# Fitting a minibinder to a bacterial nuclease domain

How do you cover a hydrophobic strip bordered by lysines, histidines and glutamates? Burying nonpolar surface usually pays, but polar groups that lose their water need replacement partners. That is the problem posed by this target, a bacterial Phage-Barnase-EndoU-ColicinE5/D-RelE like nuclease 2 domain-containing protein.

Target sequence: MEFTKSISGKEIRLTFKQWFHIIESHDYMGGNIEKVMETISSPDYIIKGIKGELIAIKHYHNTNIGEKCCVVVYKEEEKEGFIITAFFTSKPETIRKGGVVWQKQKLE

Starting 66-residue minibinder: MTPEEIVELKAKENPNYTSYDYFEPDDNLIILLWFEDKKTGSDSYIQYTFDKKTSKLVLRYEDKEN

Backbone model:
């Protein structure tokens, strides 16, 4: 069981059972659990999904399959949350759903 | 089978179906089907992952742990 803290301060869980299913869907995600956790804790932006789930997106210049954005779909509940799925994409702009609900400030 | 055909078929099978979402990472298509248990108000989902080039189902994952 792995945990990461979302930008709202909630503990977001990833069970090993769930991680195995993510890798079955997206075999390139094997070895990238740290990127998945970091995308939730330090995203570039977050989009709201159709059922109220959250979609965290973070750009990675270099991954095992090249330059990609990491996309992590998760849900927050009252005190905690959980990861639904994760993948890499080269076209994060196609993910629009309910719009951007959080974006990293560019003051660094 | 198209994303719309899958949604149509699965919506007919389960009266708790509420909505769907989809993602198109590079060569894959991911469909999330959302369901709501009207007695408890609990949400659940089923994920279908397809290879876009072959149109073959790569994975079906059902949420049983939320």
């Amino acid at each position: 069981m792995e945990f990461t803290k979302s930008i709202s301060g909630k503990e977001i869980r990833l069970t090993f059972k769930q991680w195995f299913h993510i890798i079955e869907s997206h075999d390139y995600m094997g070895g990238n659990i740290e990127k998945v956790m970091e995308t939730i804790s330090s995203p570039d932006y977050i989009i709201k999904g159709i059922k109220g789930e959250l979609i965290a997106i973070k750009h990675y210049h270099n991954t095992n399959i090249g330059e990609k954005c990491c996309v992590v779909v998760y849900k927050e509940e009252e005190k905690e949350g959980f990861i639904i799925t994760a993948f890499f994409t080269s076209k994060p702009e196609t993910i629009r759903k309910g719009g951007v609900v959080w974006q990293k400030q560019k003051l660094e | 089978m198209t994303p719309e055909e899958i949604v149509e078929l699965k919506a007919k099978e389960n009266p708790n179906y509420t909505s769907y979402d989809y993602f198109e990472p590079d060569d894959n298509l991911i469909i999330l089907l959302w369901f709501e248990d009207k007695k408890t108000g609990s949400d659940s989902y089923i994920q279908y992952t397809f290879d876009k080039k072959t149109s073959k189902l790569v994975l079906r994952y059902e949420d049983k742990e939320n």

All structures and binding effects here are computed, and nothing has been measured. Every edit is to the binder, and each mutant is built from and compared with the reference, the best design so far.

## The flanking strands

The first mutant changes Asp21 to Arg and Tyr61 to Phe. On strand 1, Asp21 forms a salt bridge with target Lys97, close to target Glu53. On strand 4, Tyr61 hydrogen-bonds to target Gln18 and rests against target His21. The pair is predicted to be about binding-neutral, so the reference stays. Arg21 reaches the target's Ile55 and Ile95 backbone, and Phe61 meets its Lys17 and His21, perhaps offsetting lost contacts with Lys97 and Gln18.

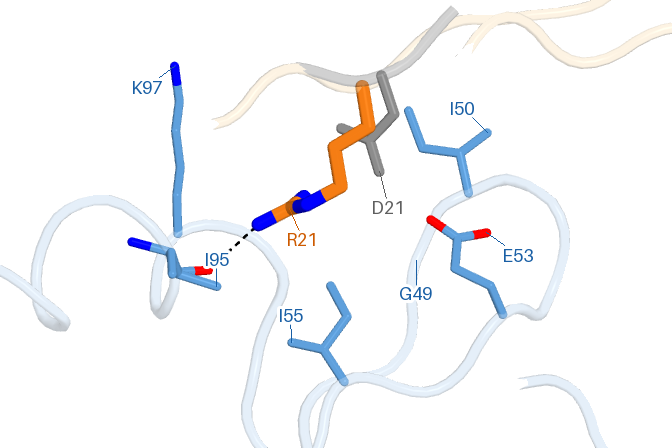
Asp21 to Arg, with the old side chain gray, the new one orange, and target residues including Ile55, Ile95 and Lys97 blue. The close-ups each come from a single predicted structure, whose polar contacts are dashed; the discussion ignores those that don't recur across predictions.

The same two positions next take Asp21 to Pro and Tyr61 to Phe. This mutation compromises predicted affinity, and no reliable pose emerges. Since Phe61 is common to both mutants, the difference points to proline, which lacks a backbone NH and probably distorts the strand.

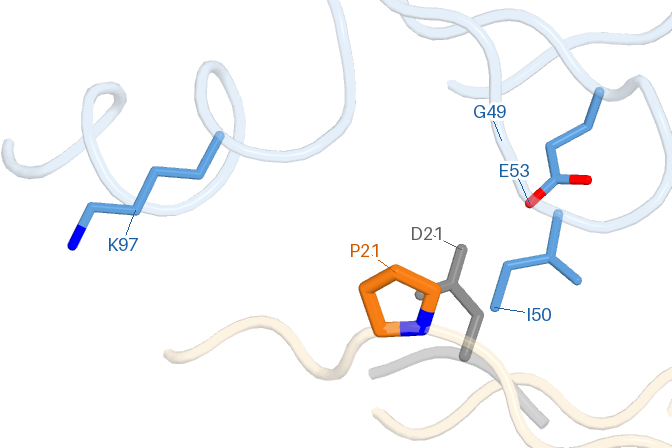
Asp21 to Pro beside target Ile50, Glu53 and Lys97.

## The central strands and neighboring loop

Thr18 to Glu alters a strand 1 residue that grazes target Lys51, while Ile30 to Trp enlarges a strand 2 residue lying against target His26 and Phe87. Relative to the reference, the combination is likely very detrimental to binding. Its placement is uncertain; the indole may be too bulky, though Glu18 could contribute.

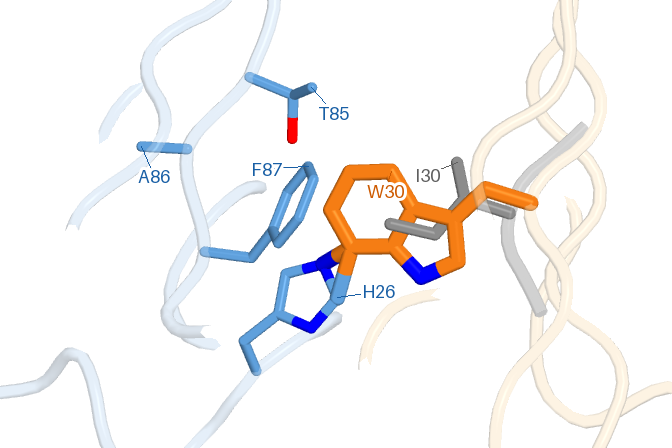
Ile30 to Trp beside target His26, Thr85 and Phe87.

Leu32 to Gly and Gln47 to Gly remove side chains from strands 2 and 3. Leu32 contacts target Ile84, while Gln47 brushes target Ser25, Ile84 and Thr85. According to the prediction, this mutant binds far worse than the reference. There is no dependable pose, but two glycines plausibly loosen the sheet as well as removing packing surface.

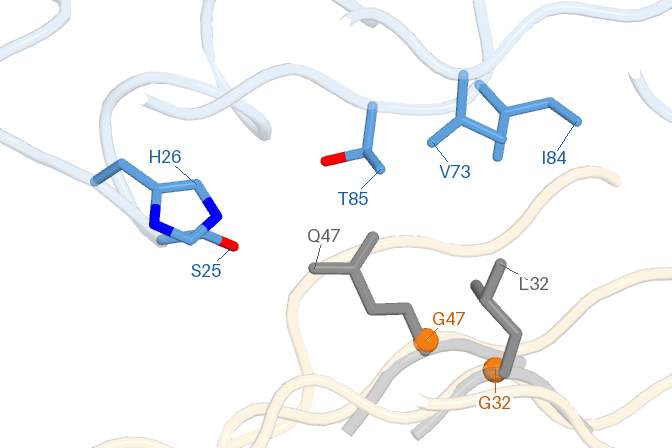
Leu32 to Gly and Gln47 to Gly, overlaid on the earlier pose near target Ser25, Ile84 and Thr85.

Next come Pro25 to His and Asp43 to Trp. The loop proline leans on target Phe87, and Asp43 on strand 3 pairs with target Lys51 and Lys75. Against the reference, the computed verdict is far worse. The binding mode is unresolved, and either a floppier loop or the lost charge pairing could be responsible.

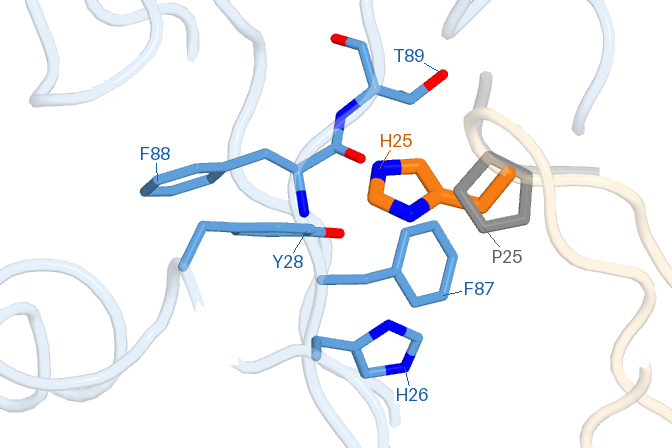
Pro25 to His, overlaid on the earlier pose near target His26, Tyr28 and Phe87.

## The hydrophobic pocket and polar contacts

One mutant combines Phe23 to Asn, Asp26 to Ala and Tyr61 to Gln. Phe23 on strand 1 nestles among target Ile55, Val73, Phe87, Ile95 and Lys97. Loop residue Asp26 pairs with target Lys68 and hydrogen-bonds to target Ser90, while Tyr61 engages target Gln18. Following these edits, the modelled complex shows impaired binding and no settled geometry. Asparagine seems a poor match for a greasy pocket, but three sets of contacts change at once.

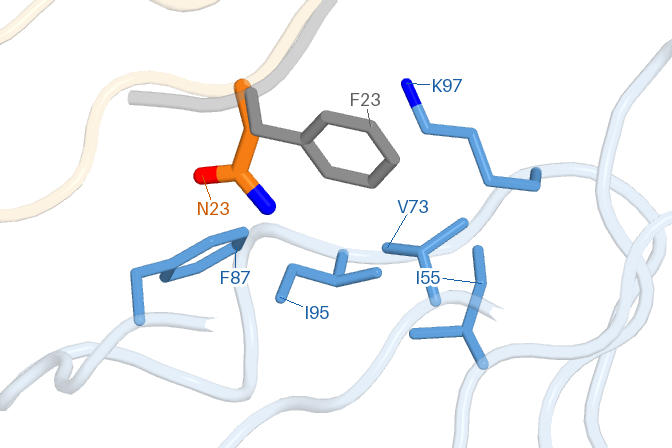
Phe23 to Asn, overlaid on the earlier pose among target Ile55, Val73, Phe87 and Ile95.

Pairing Phe23 to Asn with Tyr61 to His replaces the same two aromatics while leaving Asp26 alone. This is a predicted loss for binding, again without a trustworthy pose. Keeping the loop aspartate is apparently not enough to compensate.

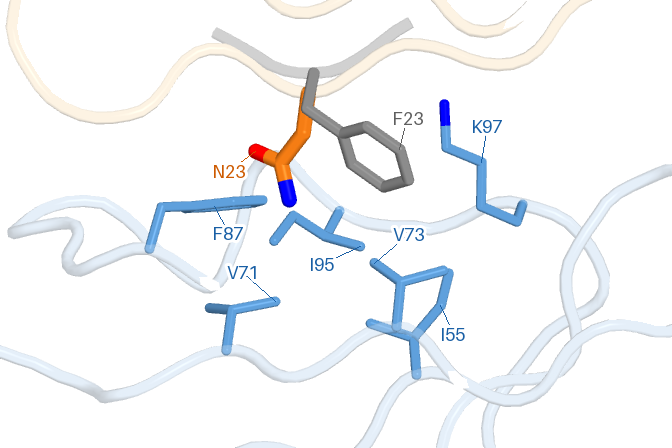
Phe23 to Asn, overlaid on the earlier pose among target Ile55, Val71, Val73 and Phe87.

## The charged rim and the histidines

Ser19 to Ala, Glu36 to Tyr and Val58 to Arg fall on strands 1, 2 and 4. Ser19 skims target Ile50 and Lys51, Glu36 pairs with that lysine, and Val58 just reaches target Glu24 and Ser25. The triple mutation largely spares predicted affinity and is not kept. Ala19 contacts target Lys51, while Tyr36 and Arg58 find no lasting partners, suggesting that the Glu36 salt bridge is dispensable here.

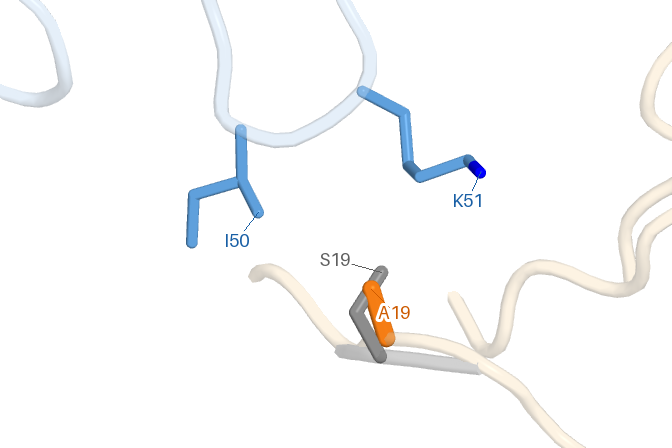
Ser19 to Ala beside target Ile50 and Lys51.

The next edits are Asp43 to Glu, Leu59 to Ser and Glu65 to Tyr. Asp43 bridges target Lys51 and Lys75; on strand 4, Leu59 covers target Glu24 and Ser25, and Glu65 pairs with target Lys17. The set is likely beneficial for binding and becomes the reference. Glu43 keeps the bridge to target Lys75, Ser59 hydrogen-bonds to target Ser25, and Tyr65 lies against target Lys75 and Phe82. Both the polar match and the aromatic packing may help.

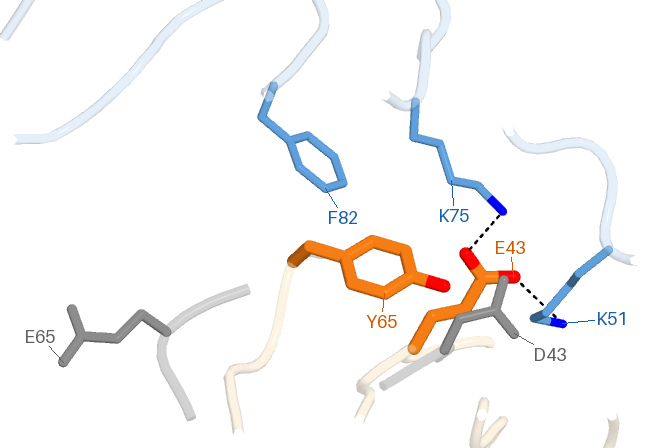
Glu65 to Tyr and Asp43 to Glu near target Lys51, Lys75 and Phe82, with the old binder overlaid on the new pose.

On that background, Asp21 to Glu lengthens the partner of target Lys97, and Ile30 to Asp puts an acid where a hydrocarbon meets target His26 and Phe87. According to the prediction, this mutant binds far better, and both edits carry forward. Asp30 hydrogen-bonds to target His26, which binder Asn28 now touches too, and binder Gln47 gains a hydrogen bond to target His21. Glu21 loses the lysine in this model, so better histidine pairing is the more plausible explanation, although neither edit is tested alone.

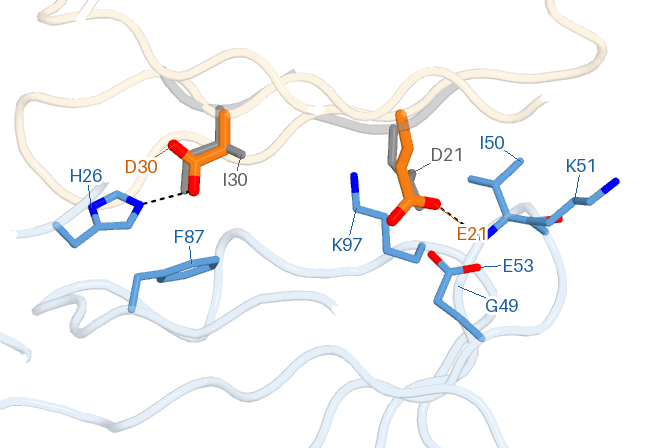
Asp21 to Glu and Ile30 to Asp with target His26, Glu53, Phe87 and Lys97.

Trp34 to Phe shrinks a strand 2 ring spanning target Lys51, Glu53 and Ile84. It comes with Ser59 to Asp, beside target Glu24 and Ser25, and Tyr65 to Glu, at target Lys75 and Phe82. The computed comparison with the reference comes out worse. Phe34 no longer reaches target Ile84, Asp59 sits near target Glu24, and Glu65 sits near target Glu77. Reduced packing and charge repulsion are both likely costs.

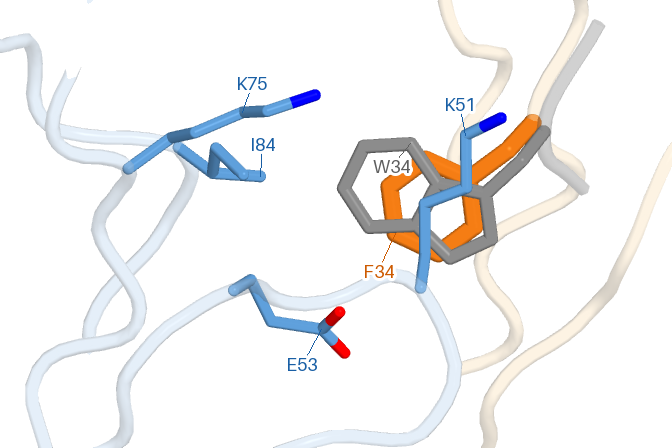
Trp34 to Phe beside target Lys51, Glu53 and Ile84.

Ser19 to Ala returns alongside Asp63 to Lys. Ser19 grazes target Lys51, and Asp63 on strand 4 forms a salt bridge with target Lys17. Following these edits, the complex shows improved predicted binding, making this the reference. Ala19 remains a marginal contact, and Lys63 gives up the bridge and only brushes target Gln18 and Phe82. The contacts do not explain the gain.

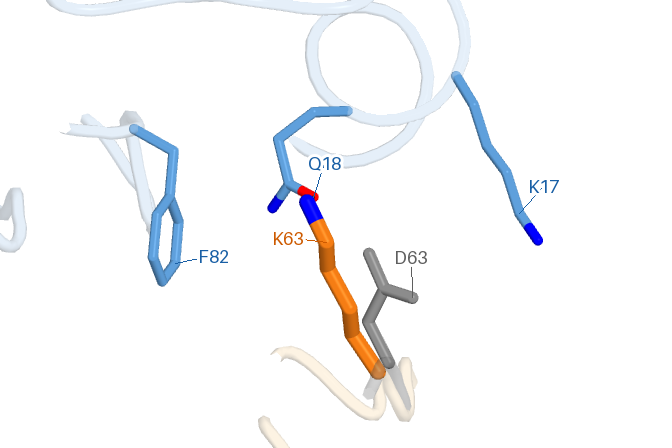
Asp63 to Lys beside target Lys17, Gln18 and Phe82.

## The binder loop and the target helix

Asp26 to His replaces the partner of target Lys68 and Ser90, while Ser59 to His replaces the partner of target Ser25. Together they are a large predicted loss for binding. The new loop histidine hydrogen-bonds to target Lys68, but the salt bridge and Ser90 bonds disappear. His59 bonds to target His21, which binder Gln47 releases. The new contacts seem to be poor substitutes for the old network.

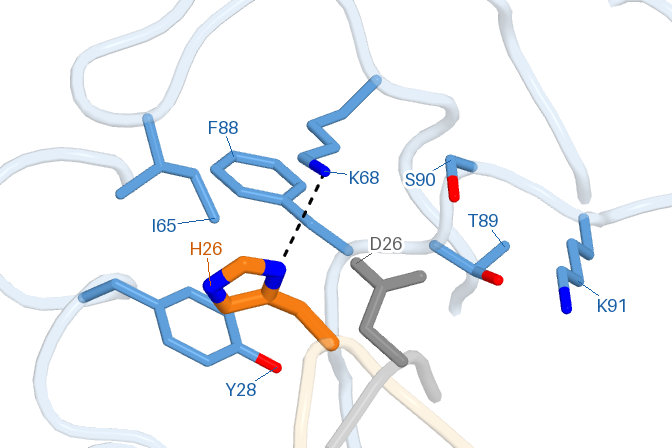
Asp26 to His near target Tyr28, Lys68, Phe88 and Ser90.

Tyr45 to Phe, on strand 3, and Tyr61 to Lys alter two residues that hydrogen-bond to target Gln18. The double mutation severely compromises predicted affinity. Phe45 still touches target Ile84 and Lys61 pairs with target Glu24, but neither bonds to the glutamine, and binder Gln47 loses target His21. Those losses probably outweigh the new salt bridge.

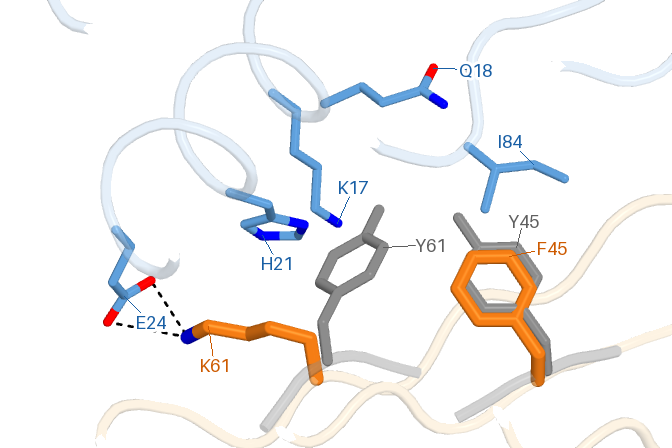
Tyr45 to Phe and Tyr61 to Lys near target Gln18, His21, Glu24 and Ile84.

Phe23 to Ser and Asp26 to Tyr change the pocket residue and the acid facing target Lys68. Relative to the reference, they are likely very detrimental to binding. No convincing pose results, but an underfilled pocket and a missing carboxylate are reasonable suspects.

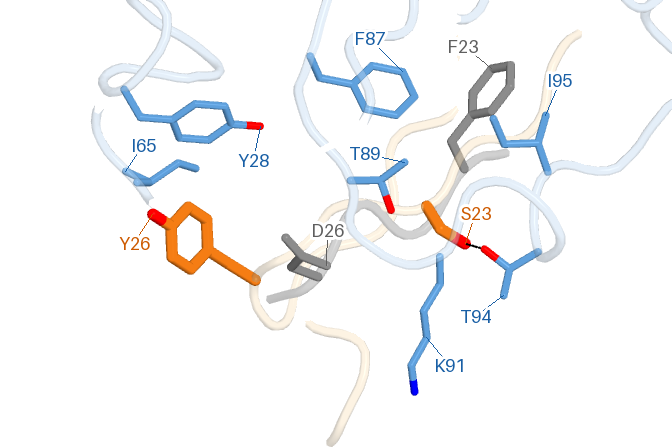
Phe23 to Ser and Asp26 to Tyr near target Tyr28, Phe87, Thr89 and Ile95.

Another mutant carries Glu36 to Asp, Tyr45 to Ser and Gln47 to Phe. Glu36 pairs with target Lys51, Tyr45 meets target Gln18 and Ile84, and Gln47 hydrogen-bonds to target His21 and Thr85. The prediction has it binding worse than the reference. Asp36 keeps its bridge, Ser45 makes no stable contact, and Phe47 rests on target Ile84 and Thr85. That packing apparently cannot repay the lost hydrogen bonds.

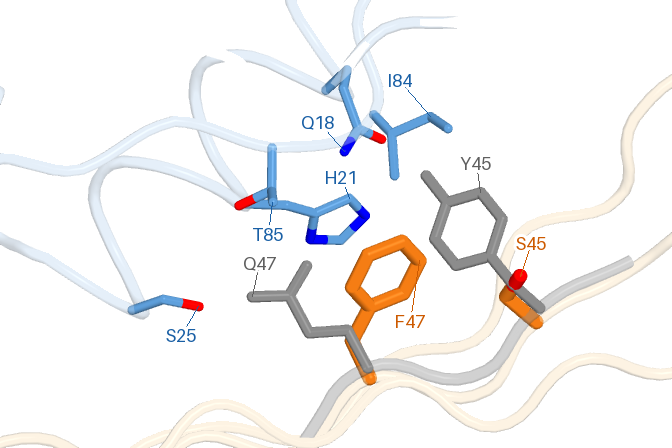
Gln47 to Phe and Tyr45 to Ser near target Gln18, His21, Ile84 and Thr85.

## The whole interface

The best design carries Ser19 to Ala, Asp21 to Glu, Ile30 to Asp, Asp43 to Glu, Leu59 to Ser, Asp63 to Lys and Glu65 to Tyr. It is predicted to bind far better than the start, with a confidently modelled interface.

Its sequence: MTPEEIVELKAKENPNYTAYEYFEPDDNLDILLWFEDKKTGSESYIQYTFDKKTSKLVSRYEKKYN

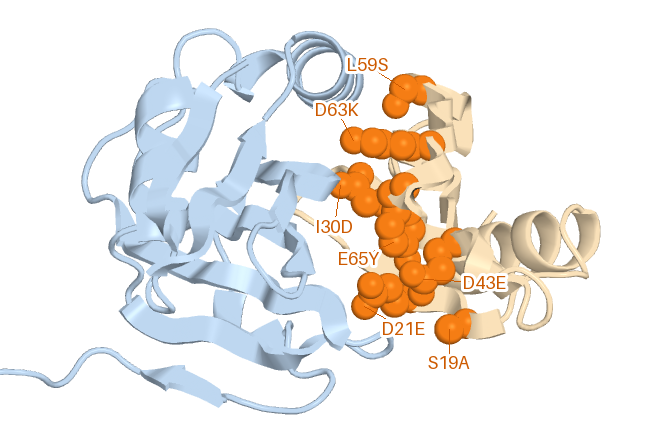
The final complex, with the target pale blue, the binder pale orange, and side chains that differ from the start as orange spheres.

The predictions favor aromatics on the target's nonpolar patches: binder Phe23 in the pocket, Trp34 over target Ile84, and Tyr65 against target Phe82. Around them they favor matched polar groups, with Asp26 at target Lys68 and Ser90, Asp30 at target His26, Gln47 between target His21 and Thr85, and a small, neutral Ser59 at target Ser25. Binder Tyr45 and Tyr61 do both jobs, packing with their rings while hydrogen-bonding to target Gln18.

Because the edits come in groups, these assignments remain inferences. The predictions argue against adding proline or glycine to the strands, placing a bulky ring at binder position 30, setting acids beside target Glu24 or Glu77, and trading a hydrogen-bond network for extra packing or a lone salt bridge.